Tuning a nanobody against a cyanobacterial DUF2489 protein

The target is a DUF2489 domain-containing protein from Cyanophyceae: MEGIKVKIIEVATKIINDDIDLLYGCRTLVNLERYLEDSPNEFLILRGIDSETDIFPIDQTERKQWNPDKLLELDKEKSEYIALVKNQIIEACKTIITSMNSLNKLYE

The starting nanobody, numbered sequentially rather than by an antibody scheme: EVQLVESGGGLVQPGGSLTLSCAASGFTFRTIIMAWYRQAPGKKRELVAGIYRNGRLDYMDSVKGRFTISRDNAKNSVYLQMNSLRAEDTAVYYCATLFLPRGTLVLVWGQGTLVTVSS

All the structures and binding outcomes here are computed predictions, and none has been measured.

The first variant, A35I/R53H, is a poorer predicted binder than the starting design, which remains the template for further substitutions. In the template, the binder's Ala35 in CDR1 grazes target Leu44, and its Arg53 in CDR2 forms a salt bridge with target Glu52. Isoleucine adds bulk and histidine is mostly uncharged, but the variant cannot be placed reliably on the target, so the cause is uncertain.

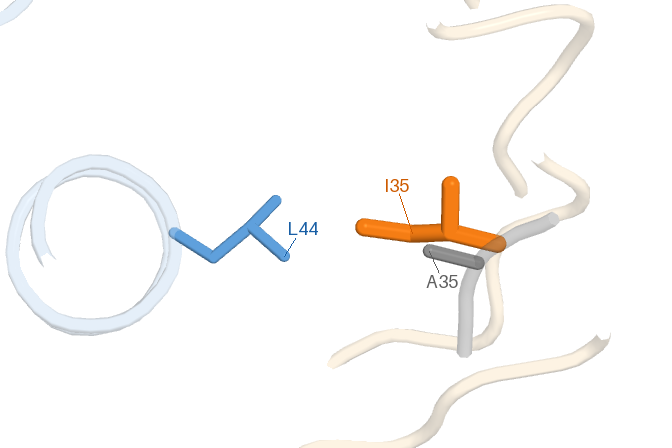
A35I beside target Leu44, with the old side chain in gray, the new one in orange and the target in blue. The close-ups each come from a single predicted structure, whose polar contacts are dashed; the text counts only contacts that most of the models share.

R53F/A96V/L100Y leaves predicted binding about the same, and the template stays. The binder's Phe53 gives up the salt bridge to target Glu52, and in CDR3, Tyr100 keeps target Leu84 but loses Val85. In return, binder Val96 meets target Leu44, binder Leu107 settles against target Leu44 and Ile45, and binder Thr104 hydrogen-bonds to target Gln88. These gains may offset the losses.

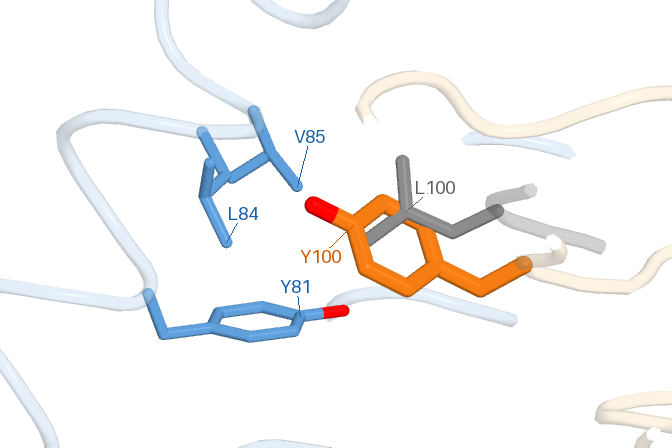
L100Y with target Tyr81, Leu84 and Val85.

I32Y/L100F/G103D brings a predicted loss. The binder's Ile32 lies against target Gly48 and Glu52, whereas Tyr32 only brushes Glu52. Binder Phe100 trades target Leu84 and Val85 for a glancing contact with Tyr81, and Asp103 finds no steady partner. The nanobody shifts, making new hydrogen bonds but losing packing on target Leu44, so no single substitution can be blamed.

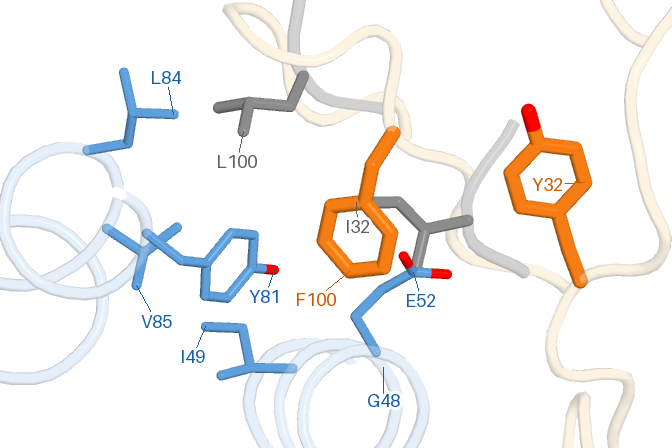
L100F and I32Y with target Gly48, Glu52, Tyr81, Leu84 and Val85.

With R56D/L100V, the nanobody is a poorer predicted binder. Its Arg56 lightly touches target Arg47, Asp50 and Ser51, and its Leu100 rests on target Leu84 and Val85. Neither replacement holds a contact, although binder Thr104 gains a hydrogen bond to target Gln88. Valine may be too short to reach the hydrophobic patch that leucine covers.

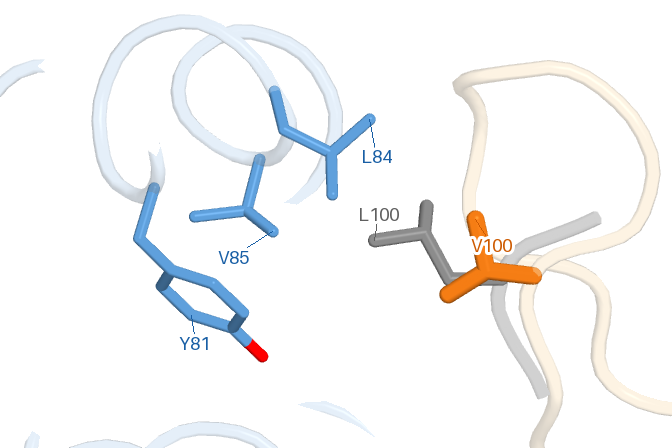
L100V with target Tyr81, Leu84 and Val85.

L105V, a lone substitution in CDR3, is a predicted loss. The binder's Leu105 nestles against target Ile49, Val85 and Gln88, and its backbone hydrogen-bonds to that glutamine. With valine, no dependable binding arrangement emerges. Both side chains are hydrophobic, so the difference probably lies in valine's shorter reach or its branching next to the backbone.

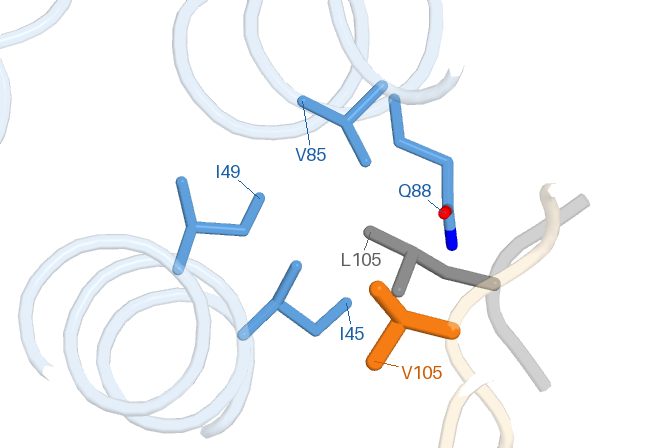
L105V with target Ile45, Ile49, Val85 and Gln88.

At the same position, L105Y makes a poorer predicted binder. Tyrosine still contacts target Ile49 and Val85 and adds a hydrogen bond to target Tyr81, but both the packing and the backbone hydrogen bond with target Gln88 disappear. This suggests that the hold on Gln88 is worth more than the new bond.

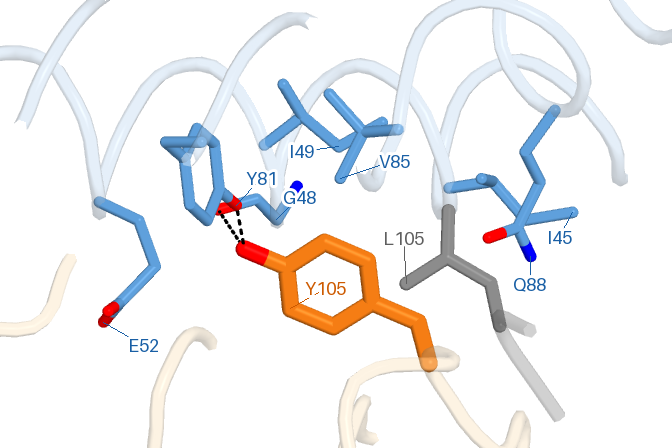
L105Y with target Ile49, Tyr81, Val85, Gln88 and their neighbors.

Y52I/L105T produces a large predicted loss. In the template, the binder's Tyr52 in CDR2 lies against target Arg47 and Ser51 and hydrogen-bonds to the arginine. The variant removes that ring and replaces binder Leu105 with a small polar residue shaped like valine. Disturbing both sites may be too much, though there is no trustworthy pose to confirm it.

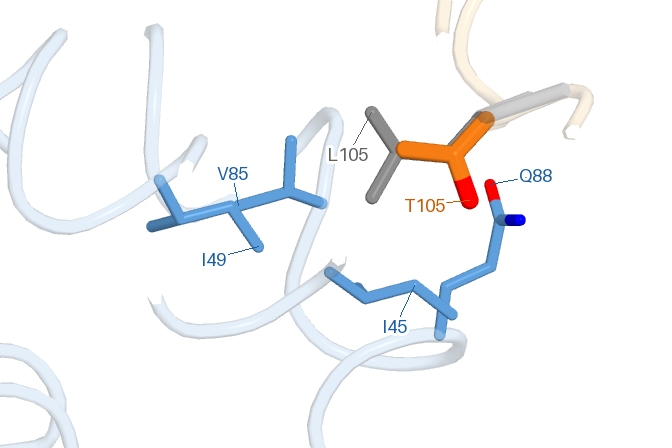
L105T, with the variant laid onto the template's pose, beside target Ile45, Ile49, Val85 and Gln88.

Next comes A35V/T104Q/L107F, a poorer predicted binder. The binder's Val35 and Phe107 both press on target Leu44, which their predecessors only skim, while its Gln104 touches target Gln88 as lightly as threonine does. The contacts do not explain the loss, but they show that extra packing need not help.

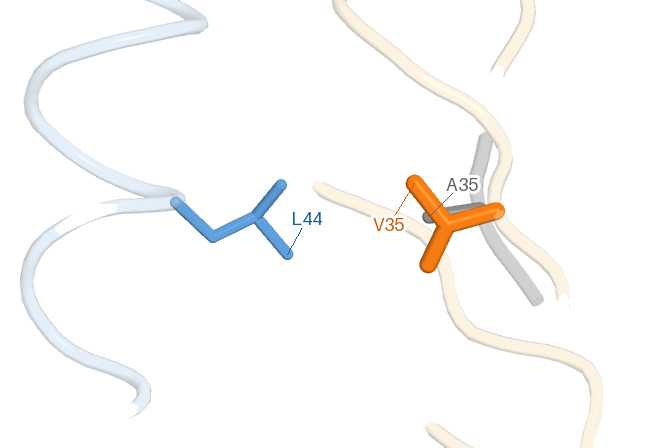
A35V with target Leu44.

R30L makes no real difference to predicted binding and is not kept. Neither arginine nor leucine at this CDR1 position stays in contact with the target, which fits the neutral result.

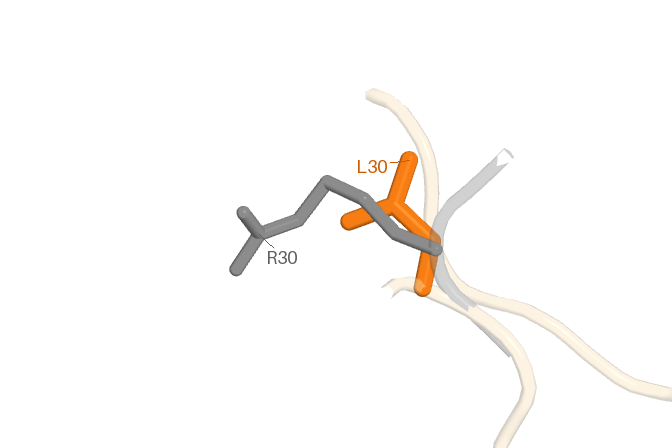
R30L, with no target residue close enough to draw.

Y52N/L105N comes out roughly level in predicted binding, so the template is unchanged. The binder's Asn52 keeps target Ser51 but lets go of Arg47, and its Asn105 gives up leucine's packing while still hydrogen-bonding to target Gln88. The nanobody also moves: its framework Tyr37 leaves target Leu44 to hydrogen-bond with target Glu33, and its Arg45 pairs backbone to backbone with target Ser39. The new position may compensate for the lost packing.

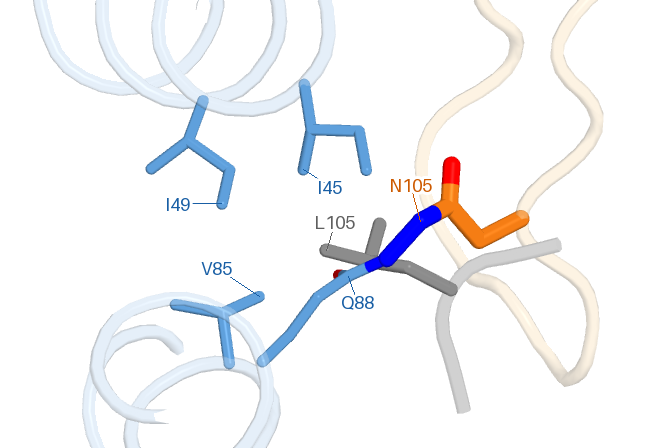
L105N with target Ile45, Ile49, Val85 and Gln88.

L100F/P101D/R102G is a better predicted binder and becomes the template. The binder's Phe100 covers target Leu84 and Val85 just as leucine does, and positions 101 and 102 have no lasting target contact before or after. The broader ring may suit this hydrophobic patch, or losing a proline and gaining a glycine may let CDR3 settle more comfortably. Since L100F also appears in an earlier losing variant, its surroundings seem to matter.

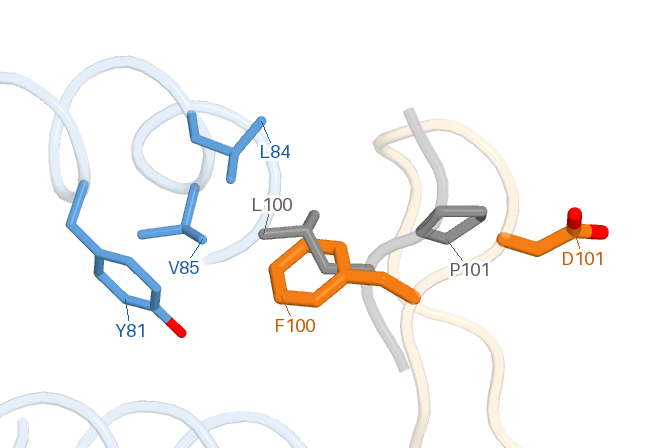
L100F and P101D with target Tyr81, Leu84 and Val85.

For I32R/R53H/N54H, the result is a large predicted loss. The salt bridge to target Glu52 passes from binder position 53 to Arg32, which no longer makes isoleucine's contact with target Gly48. Binder His53 only grazes target Ser51, and His54 hydrogen-bonds to target Asp54. As the pose shifts, binder Ile33 leaves target Leu44 and binder Trp109 leaves target Asn41. The new contacts apparently cannot repay that packing.

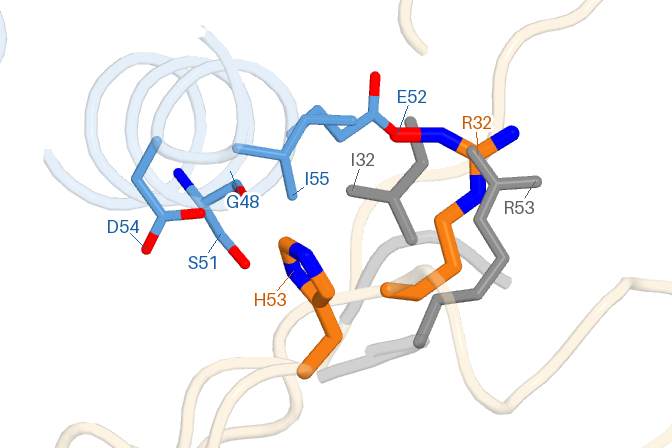
I32R and R53H with target Gly48, Ser51, Glu52, Asp54 and Ile55.

F29S/T31P gives a predicted gain, and both substitutions join the template. Neither CDR1 position steadily touches the target before or after, but nearby binder Ile33 now also rests on target Arg47 and Gly48. The effect is plausibly indirect: proline restricts the backbone, serine removes a bulky ring, and either could adjust how the loop presents Ile33.

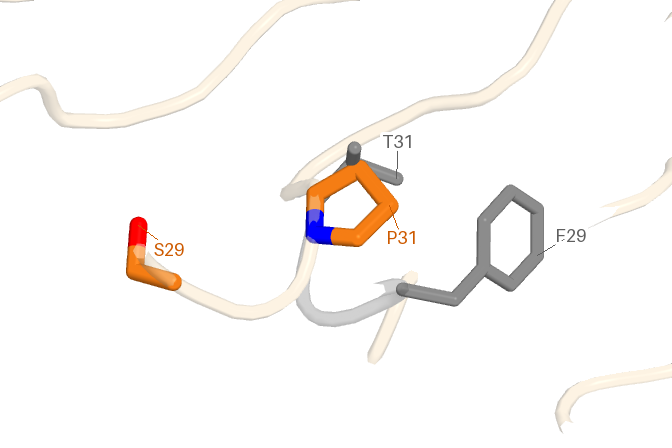
F29S and T31P, with the old binder laid onto the new pose and no target residue near enough to draw.

Y52T/L105V/L107V is a far poorer predicted binder. In the template, binder Tyr52 contacts target Arg47 and Ser51, binder Leu105 holds target Ile49 and Gln88, and binder Leu107 sits on target Leu44. All are replaced by shorter side chains that branch near the backbone. Lost reach is a likely cause, but the variant yields no convincing complex to inspect.

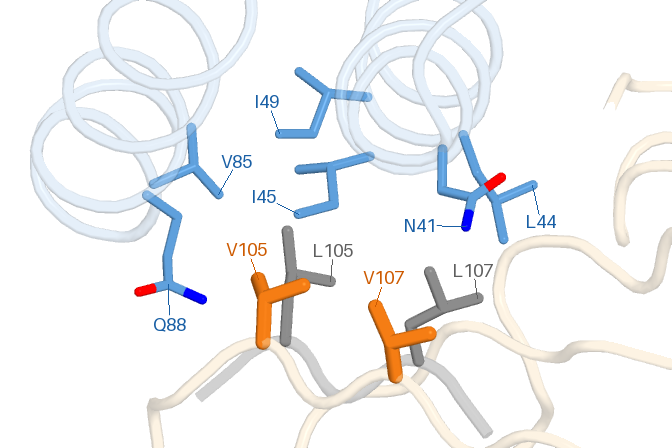
L105V and L107V with target Asn41, Leu44, Ile45, Ile49, Val85 and Gln88.

D58P/A96G/F100M leads to a predicted loss. The binder's Pro58 cannot form aspartate's salt bridge with target Arg47, and its Gly96 loses a faint contact with target Leu44. Flexible Met100 merely brushes target Tyr81 and Val85, where phenylalanine lies against both and Leu84 too. New polar contacts from binder Asn54 and Arg56 to target Asp54 appear insufficient to compensate.

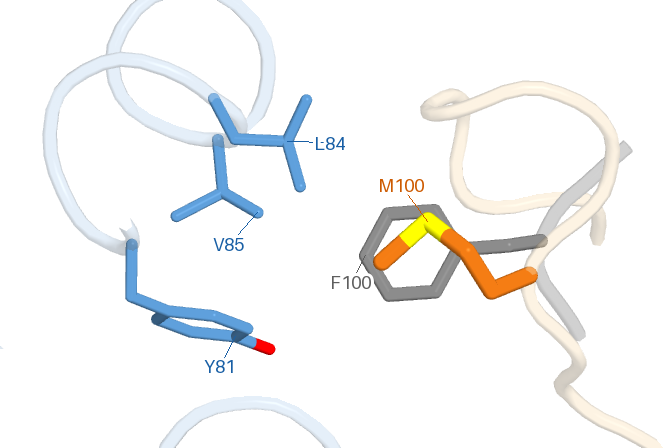
F100M with target Tyr81, Leu84 and Val85.

The pair I32Y/R53N yields a poorer predicted binder. The binder's Tyr32 keeps target Gly48 and Glu52 and adds a hydrogen bond to target Tyr81, but neutral Asn53 loses the salt bridge to Glu52. Binder Phe100 also comes away from target Tyr81 and Val85. The new tyrosine may compete with it for room, though that cannot be separated from the lost charge.

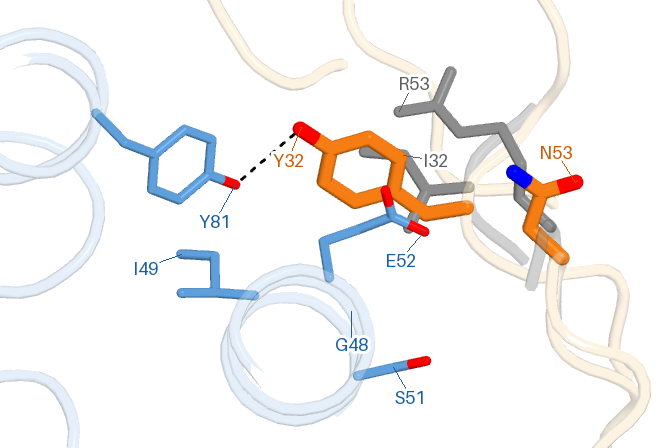
I32Y and R53N with target Gly48, Ile49, Ser51, Glu52 and Tyr81.

F99V on its own delivers a predicted gain and is carried forward. Neither side chain makes a sustained target contact. Next door, however, binder Leu98 gains packing on target Gly48, while binder Leu47 loses target Arg47 and binder Asn54 loses a hydrogen bond to the backbone of target Ser51. The smaller residue may help CDR3 seat itself against the target helix.

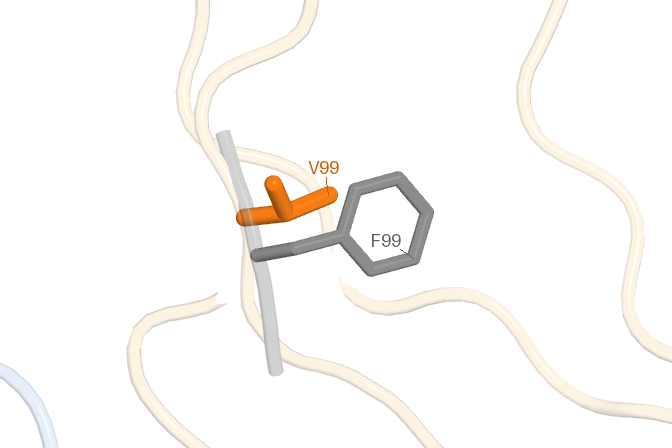
F99V, with no target residue within drawing range.

I32L/Y52F/F100L is a much poorer predicted binder. The binder's Leu32 still meets target Gly48 and Glu52, and its Phe52 still meets target Arg47 and Ser51. The visible damage is in CDR3, where Leu100 keeps target Leu84 but loses Tyr81 and Val85, and binder Leu98 slips off target Gly48. This points toward the ring at position 100, although the other substitutions may contribute.

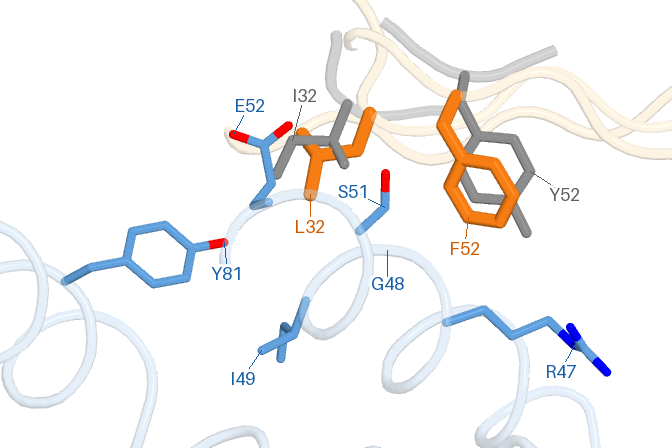
I32L and Y52F with target Arg47, Gly48, Ile49, Ser51, Glu52 and Tyr81.

The best design carries F29S/T31P/F99V/L100F/P101D/R102G. It is a far better predicted binder than the start, and its interface is modelled with moderate confidence.

Its sequence is: EVQLVESGGGLVQPGGSLTLSCAASGFTSRPIIMAWYRQAPGKKRELVAGIYRNGRLDYMDSVKGRFTISRDNAKNSVYLQMNSLRAEDTAVYYCATLVFDGGTLVLVWGQGTLVTVSS

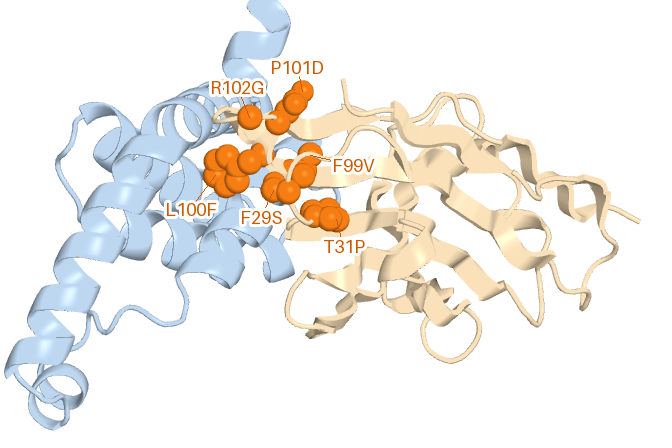
The whole final complex, with the target in pale blue, the binder in pale orange and the side chains that differ from the start as orange spheres.

Against this target, the predictions favor hydrophobic side chains laid across a mostly helical surface. The binder's Ile32, Ile33, Tyr37 and Leu98 together cover target Leu44, Ile45 and Gly48, with binder Trp109 on target Asn41. Phenylalanine at binder position 100 spans target Tyr81, Leu84 and Val85, leucine at 105 reaches target Ile49 and Gln88, and tyrosine at 52 lies on target Arg47 and Ser51. Complementary charges complete the site, pairing binder Lys44 with target Asp38, binder Asp58 with target Arg47, and binder Arg53 with target Glu52, although the last seems dispensable when other contacts are gained.

The predictions disfavor valine or tyrosine at binder position 105. On the weaker evidence of combined substitutions, they also disfavor tyrosine or arginine at 32, larger residues at 35, isoleucine or threonine at 52, and giving up the ring at 100. Extra hydrogen bonds or more bulk on target Leu44 are no guarantee of a gain. What the predictions favor is keeping the main contacts while tuning the loop residues beside them, since every retained substitution except L100F falls at a position with no steady contact of its own.